# Substitutions in a nanobody against a BolA family transcriptional regulator

The starting design is a 124-residue nanobody that sets all three CDR loops against its target, a BolA family transcriptional regulator.

Target sequence: MSDGPVATIIREKLNAALSPQRLEIEDDSGRHAGHHHEGGMDAKPGGESHFNLVVVSAAFEGQSRLERQRTVNGVLKQELSGPIHALSIRALTPVEDSHSA

Starting design: EVQLVESGGGVVQPGRSLRLSCAASGFEFEYYSMHWVRQAPGKGLEWIGNIFVNGLTRYNPSLKSLVTISRDDSTNTLYLQMNSLRAEDTAIYYCARSGPNGQGESYLRQLGYWGKGTLVTVSS

The predicted pose of the binder on its target:
């Protein structure tokens, strides 16, 4: 399955910034497509506005959950001010990821 | 266009320290993980370490006590500090930028752009 254009940008930016050992990008916009809001941008027909991310990177070592979230949001700042309306982020270190398996 | 220019190499006596610089241009330096790699004469590429966008570093375990990587986003410069240099540290030292397909277990495959390198010769 190929990524759409927004998911491609997310993948490229997170790979470049965090060199993740594992990166999963799920476009969850289909689940939200039926939740139309007056004047809102919560979900767009055609997808790519809502994403669930799993990011496994050594960049998160020693960082709090909030610090990890800020790091990912900072990398995706442009996309969060545009096409992305919502992110769910699971940010793990490689050690944390190996223990959760 | 992306450019990475290493400097600071040369001939140095064993036991001395040396700081290499890598001047970056043509991209938003602050959004990229930056790496150092070296290649000794007749050997393969050896990853030294990287520094992430948040300033945290990761090192090759065999070199961890000998090297320090830092970055200055205001001058778009990556640094490698090397201490207690030995003849076996003679190599071409490369600055490298993470690539868009840098996911996975291989550090070298995470790299999308490379400088031309700077030669360090450790010799009495």
């Amino acid at each position: 399955m190929s990524d759409g254009p927004v998911a491609t940008i997310i993948r490229e930016k997170l790979n470049a910034a965090l060199s993740p050992q594992r990166l999963e990008i799920e476009d969850d916009s289909g689940r939200h497509a039926g939740h139309h809001h007056e004047g809102g941008m919560d979900a767009k027909p055609g997808g790519e506005s809502h994403f669930n991310l799993v990011v496994v990177s050594a960049a998160f070592e020693g960082q709090s959950r909030l610090e990890r979230q800020r790091t990912v949001n900072g990398v995706l700042k442009q996309e969060l001010s545009g096409p992305i309306h919502a992110l769910s982020i699971r940010a793990l270190t490689p050690v944390e990821d190996s223990h959760s398996a | 266009e992306v450019q990475l220019v290493e400097s600071g190499g040369g001939v140095v006596q064993p036991g001395r320290s040396l700081r290499l610089s890598c001047a970056a241009s043509g991209f938003e330096f602050e959004y990229y993980s930056m790496h150092w790699v070296r290649q000794a004469p007749g050997k393969g590429l050896e990853w030294i370490g990287n520094i992430f966008v948040n300033g945290l570093t990761r090192y090759n375990p065999s070199l961890k006590s000998l090297v320090t990587i830092s970055r200055d986003d205001s001058t778009n410069t990556l640094y490698l500090q090397m201490n207690s240099l030995r003849a076996e540290d003679t190599a071409i030292y490369y600055c490298a930028r993470s690539g868009p397909n840098g996911q996975g277990e291989s550090y070298l495959r995470q790299l999308g752009y490379w400088g031309k390198g700077t030669l360090v010769t450790v010799s009495s």

Residues are numbered sequentially along each chain, not by an antibody scheme. All structures and outcomes here are computed predictions rather than experimental measurements.

In CDR1, Tyr32 rests on the target's helical Ala16, while Ser33 makes a backbone-to-backbone hydrogen bond with that alanine and also bonds to target Ser19. In CDR2, Phe52, Val53, Asn54 and Leu56 cover target Ala17, Leu18, Ala58, Ala59 and Gln63. In CDR3, Ser98 meets target Ala16, Pro100 meets Glu12 and Asn15, Gln103 touches Leu23, and Gly104 bonds to the backbone of Pro20.

Each substitution is made in the nanobody and judged against the working design, meaning the best one so far.

## Gln103→Leu

Gln103 in CDR3 lies against Leu23 on a target strand. Leucine leaves predicted affinity about the same and is not kept. It touches target Pro20 instead, and binder Ser33 loses its bond to target Ser19, so the changes may balance out.

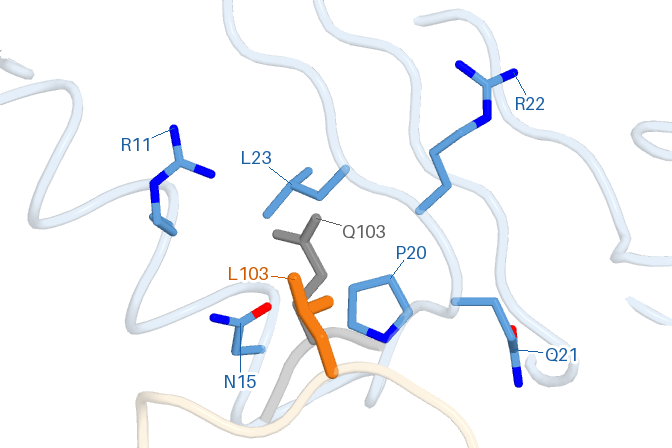
Gln103→Leu near target Pro20 and Leu23, with the old side chain gray, the new one orange and target residues blue. Only one of the repeated predictions is pictured each time, with dashes for its possible hydrogen bonds; the text counts only contacts that most of the models share.

## Asn101→Tyr

Asn101 in CDR3 only grazes target Asn15. Tyrosine is predicted to be harmless but no help, so asparagine stays. The ring likewise only brushes Asn15, probably too lightly to matter, and the bond from binder Ser33 to target Ser19 again disappears.

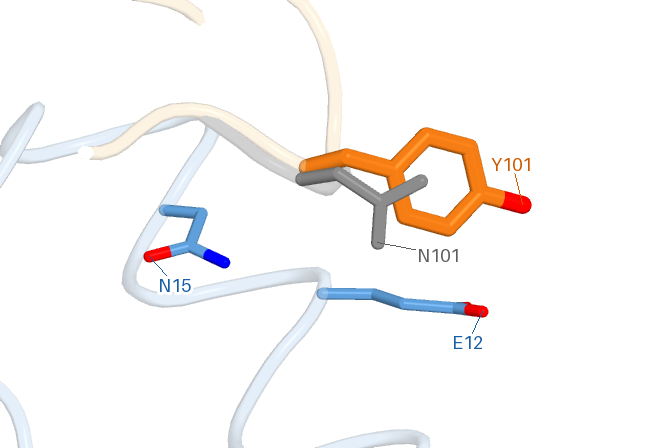
Asn101→Tyr with target Glu12 and Asn15.

## Gly99→Trp

Gly99 in CDR3 has marginal contact with target Asn15 and Ala16. Tryptophan is expected to hurt badly and is rejected. It skims only Asn15, while binder Tyr107 gains contacts with target Ser19 and Gln21, and binder Gln110 with Ser19. The bulky ring may force the loop into a less favorable arrangement despite these added contacts.

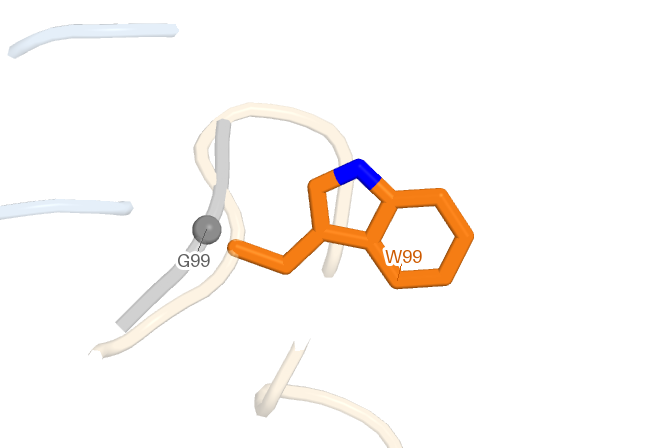
Gly99→Trp, with no target residue close enough to be drawn.

## Leu56→Val

Leu56 in CDR2 sits against target Ala59 and Gln63. With valine, predicted affinity rises, and this becomes the working design. Valine keeps both partners, while binder Asn54 loses a hydrogen bond to Gln63. A shorter, β-branched side chain may settle more easily here, though the contacts alone do not explain the gain.

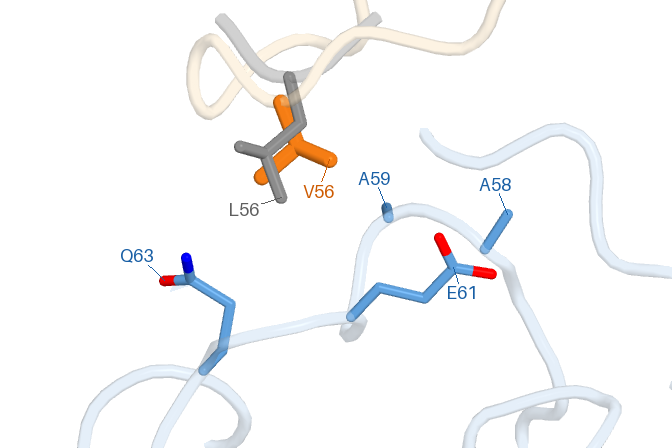
Leu56→Val beside target Ala59 and Gln63.

## Val56→Tyr

The new Val56 contacts target Ala59 and Gln63. Tyrosine is predicted to impair binding, so valine stays. The ring touches target Ala58, Ala59 and Glu61 but leaves Gln63, which regains its bond to binder Asn54. This spot seems to suit an aliphatic group better than a large aromatic one.

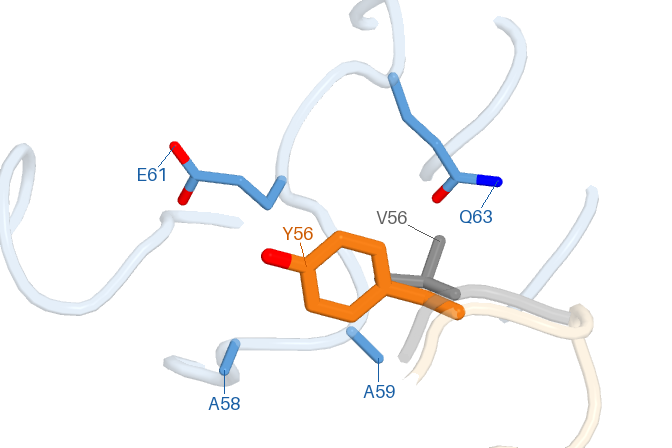
Val56→Tyr with target Ala58, Ala59, Glu61 and Gln63.

## Asn54→Gln

Asn54 in CDR2 hydrogen-bonds to the backbone of target Ala59 and leans on Thr71. Predicted affinity falls sharply with glutamine, which is discarded. The backbone bond survives, but the side chain now lies against target Gln63 instead of Thr71. With an extra methylene, it may keep that bond only at the cost of strain or poorer packing.

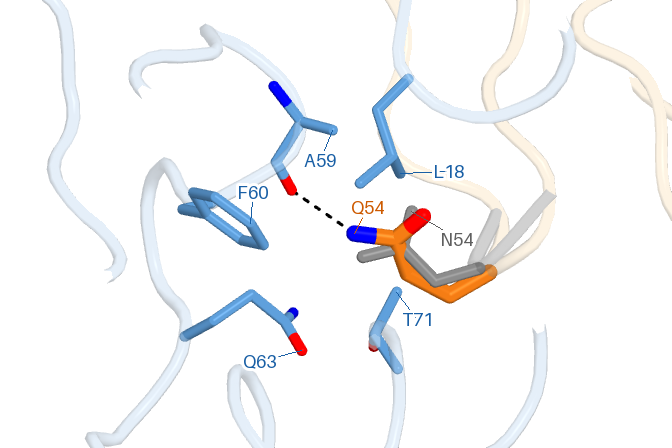
Asn54→Gln among target Ala59, Gln63 and Thr71.

## Tyr32→Arg

Tyr32 in CDR1 covers target Ala16. Arginine is predicted to be harmful and is not adopted. It still reaches Ala16, and binder Gln110 gains a hydrogen bond to target Ser19. A flexible, charged chain is probably a poorer cover for alanine's methyl group than a flat ring.

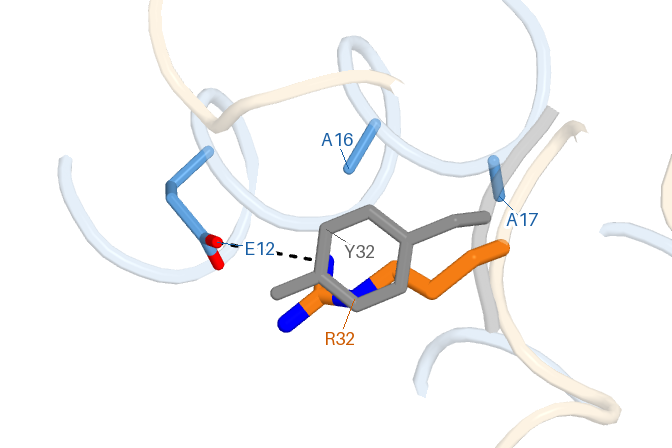
Tyr32→Arg near target Glu12, Ala16 and Ala17.

## Phe52→Trp

Phe52 in CDR2 lies on a nonpolar patch formed by target Leu18, Ala58 and Ala59. Tryptophan is expected neither to help nor to hurt, so phenylalanine remains. The indole keeps these contacts and adds a hydrogen bond to the Leu18 backbone, which may only repay the cost of taking those polar groups out of water.

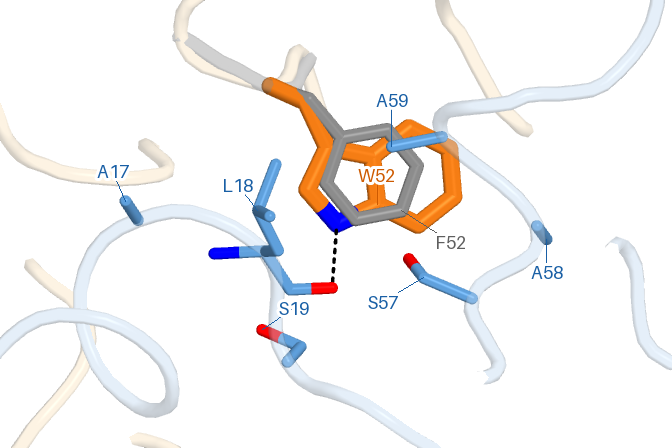
Phe52→Trp with target Leu18, Ala58 and Ala59.

## Asn54→Tyr

Asn54 bridges the target's Ala59 backbone and Thr71. Tyrosine is predicted to impair binding severely and is dropped. It touches Thr71 but loses the backbone bond, while binder Gln110 gains a bond to target Ser19. Together with the glutamine result, this suggests that both length and hydrogen-bond geometry matter here.

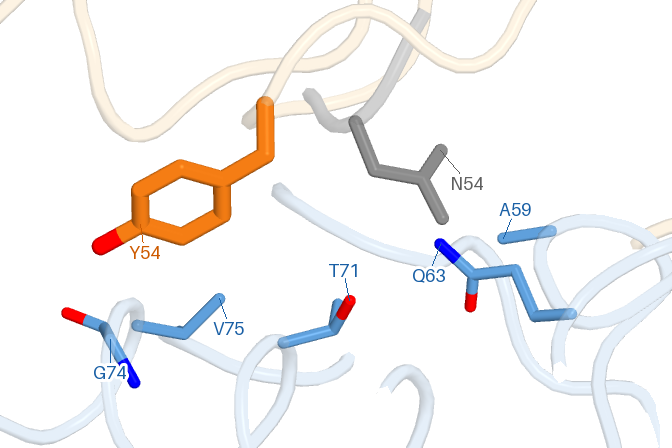
Asn54→Tyr near target Ala59, Gln63 and Thr71.

## Glu105→Lys

Glu105 in CDR3 touches and hydrogen-bonds to Gln21 on a target strand. Reversing its charge is predicted to improve binding, and Lys105 joins Val56 in the working design. Lysine makes no lasting contact with the target, so contacts do not explain the gain. It may suit the target's overall charge better, or avoid the cost of partly burying a carboxylate.

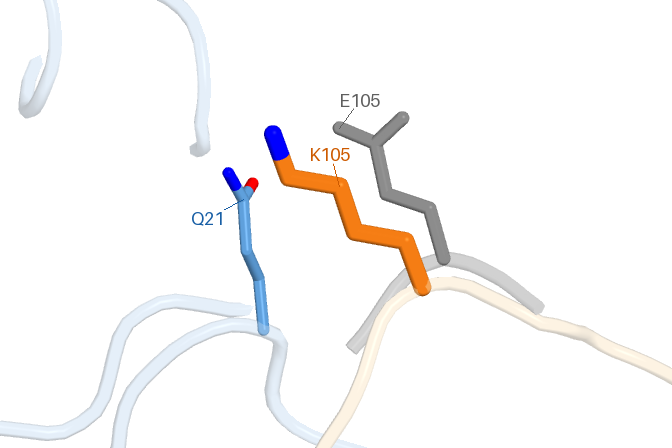
Glu105→Lys beside target Gln21.

## Ser33→Ala

Ser33 in CDR1 shares a backbone hydrogen bond with target Ala16. Predicted affinity holds steady with alanine, which is not carried forward. The bond persists, and the one from binder Gly104 to target Pro20, absent from the current working design, returns. The serine hydroxyl appears dispensable.

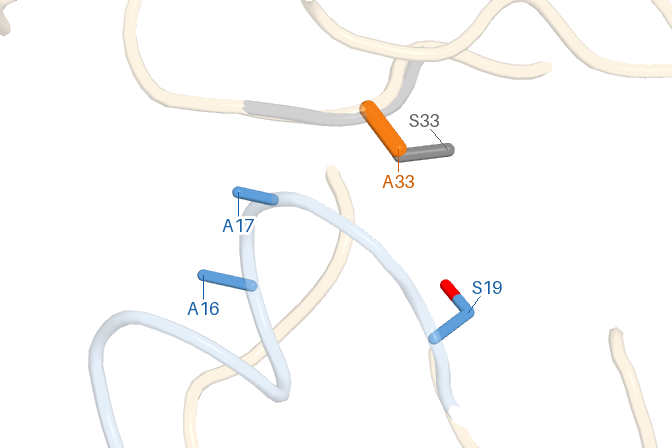
Ser33→Ala with target Ala16, Ala17 and Ser19.

## Phe52→Ile

The ring of Phe52 spans target Leu18, Ala58 and Ala59. Isoleucine is expected to hurt greatly and is rejected. This design cannot be placed reliably on the target, so its contacts are unknown. Since tryptophan is tolerated, the patch probably needs a broad aromatic face, with hydrophobicity alone being insufficient.

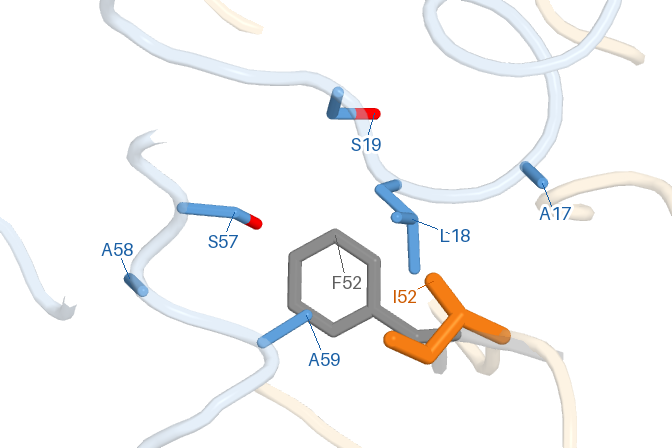
Phe52→Ile with target Leu18, Ala58 and Ala59.

## Gly99→Ser

Gly99 sits at the fringe of target Asn15 and Ala16. Serine is predicted to be harmless, but without a gain glycine stays. The same faint contacts remain. This suggests that the trouble with tryptophan is its bulk rather than a strict need for glycine.

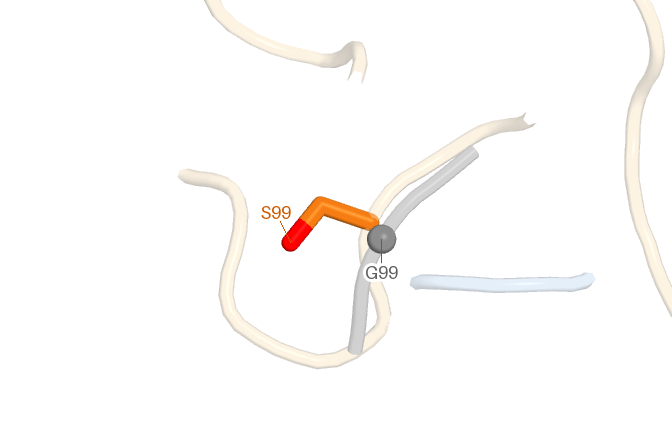
Gly99→Ser, with no target residue near enough to be shown.

## Tyr32→Phe

Tyr32 rests on target Ala16, and this substitution removes only its hydroxyl. Predicted affinity hardly moves, and tyrosine is retained. Phenylalanine keeps the contact, and binder Gly104 regains its backbone bond to target Pro20. The ring seems to be the useful part.

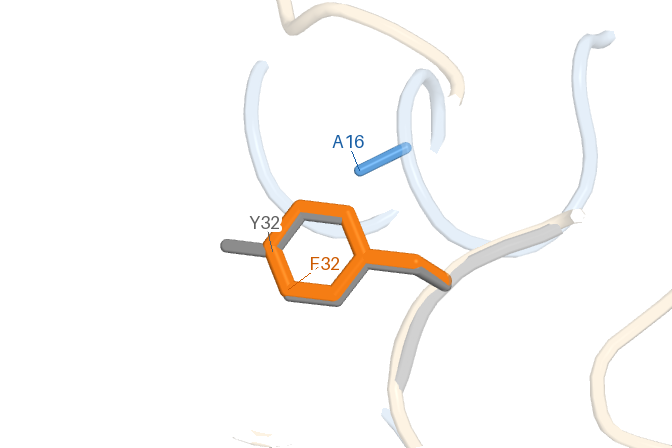
Tyr32→Phe beside target Ala16.

## Val56→Ile

Val56 nestles against target Ala59 and Gln63. Isoleucine is expected to make little difference, so the working design stands. It has the same partners, and the bond from binder Gly104 to target Pro20 reappears. Valine and isoleucine both branch at the β-carbon, unlike leucine and tyrosine, which may be the feature this position rewards.

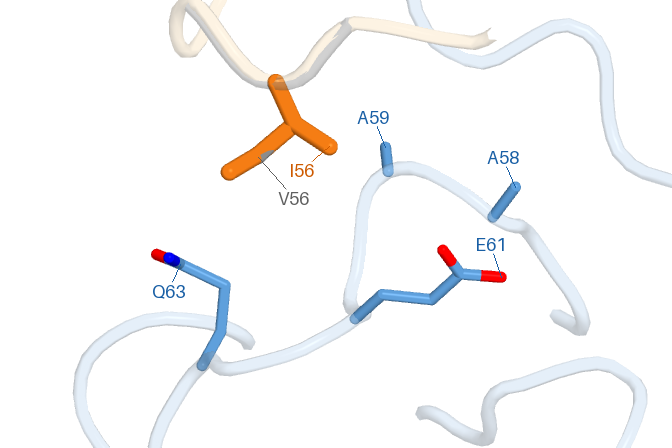
Val56→Ile near target Ala59 and Gln63.

## Pro100→Ser

Pro100 in CDR3 touches target Glu12 and bonds through its backbone to Asn15. Serine is predicted to be neutral and is not taken up. Both interactions survive, so they apparently do not depend on proline's rigid ring.

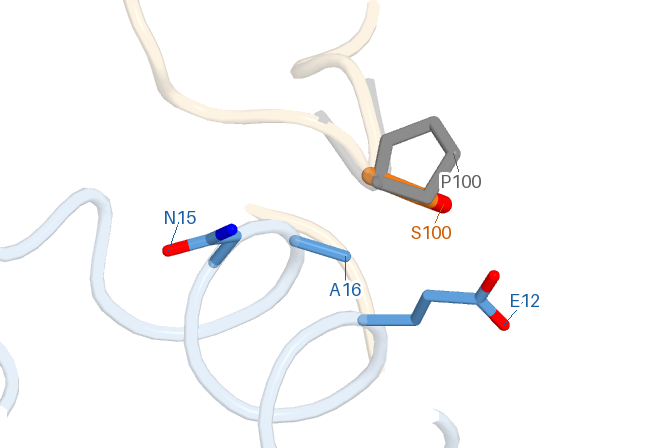
Pro100→Ser with target Glu12, Asn15 and Ala16.

## Tyr32→Arg alongside Lys105

Tyr32, still on target Ala16, is again replaced by arginine, now in a design carrying Lys105. Predicted affinity falls steeply, and tyrosine stays. Arginine keeps the Ala16 contact and binder Ser33 bonds to target Ser19, but binder Ser98 and Pro100 lose their packing against target Ala16 and Glu12, respectively. This loosening of CDR3 may explain why the penalty is larger than before.

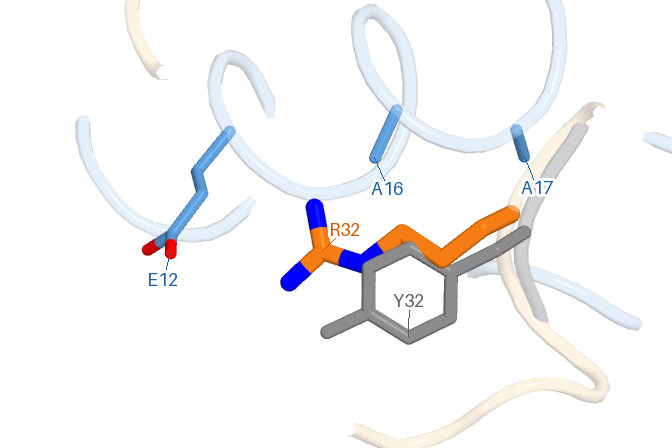
Tyr32→Arg with target Glu12, Ala16 and Ala17.

## The design with Leu56→Val and Glu105→Lys

The best design overall carries Leu56→Val and Glu105→Lys. It is predicted to bind far better than the starting design, and its interface is modelled with confidence.

Final sequence: EVQLVESGGGVVQPGRSLRLSCAASGFEFEYYSMHWVRQAPGKGLEWIGNIFVNGVTRYNPSLKSLVTISRDDSTNTLYLQMNSLRAEDTAIYYCARSGPNGQGKSYLRQLGYWGKGTLVTVSS

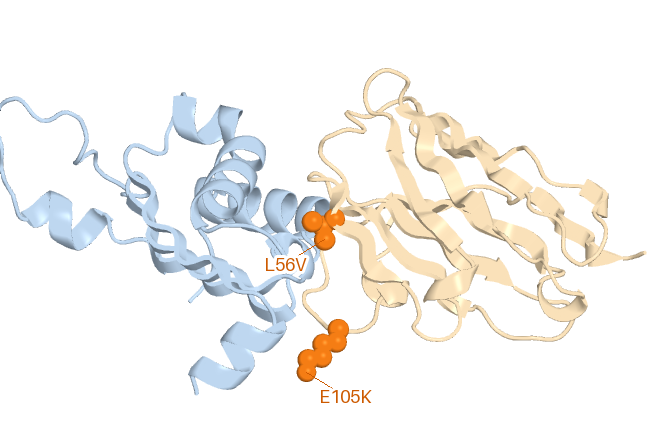
The whole final complex, with the target pale blue, the binder pale orange and the side chains that differ from the start as orange spheres.

## What this target wants from a binder

The predictions favor a closely fitted CDR2. Binder position 52 needs an aromatic ring, phenylalanine or tryptophan, over target Leu18, Ala58 and Ala59. Position 54 does best as asparagine, between the target's Ala59 backbone and Thr71. Position 56 prefers valine or isoleucine against target Ala59 and Gln63. Binder Tyr31, Val53 and Arg58 add packing on target Val75, Ala17 and Ala58, respectively, though their preferences are untested.

At the target helix bearing Asn15 and Ala16, the predictions favor tyrosine or phenylalanine at binder position 32. Hydrogen bonds from binder positions 33, 98 and 100 support this contact, and because 33 and 100 bond through their backbones, it makes sense that they accept the small replacements tried. At position 105, lysine is favored over glutamate even without a steady contact.

The substitutions to avoid, as modelled, are arginine at 32, isoleucine at 52, larger side chains at 54, tyrosine at 56 and a bulky ring at 99. An added hydrogen bond is not enough to expect a gain on this surface, where side-chain size and shape appear to count for more.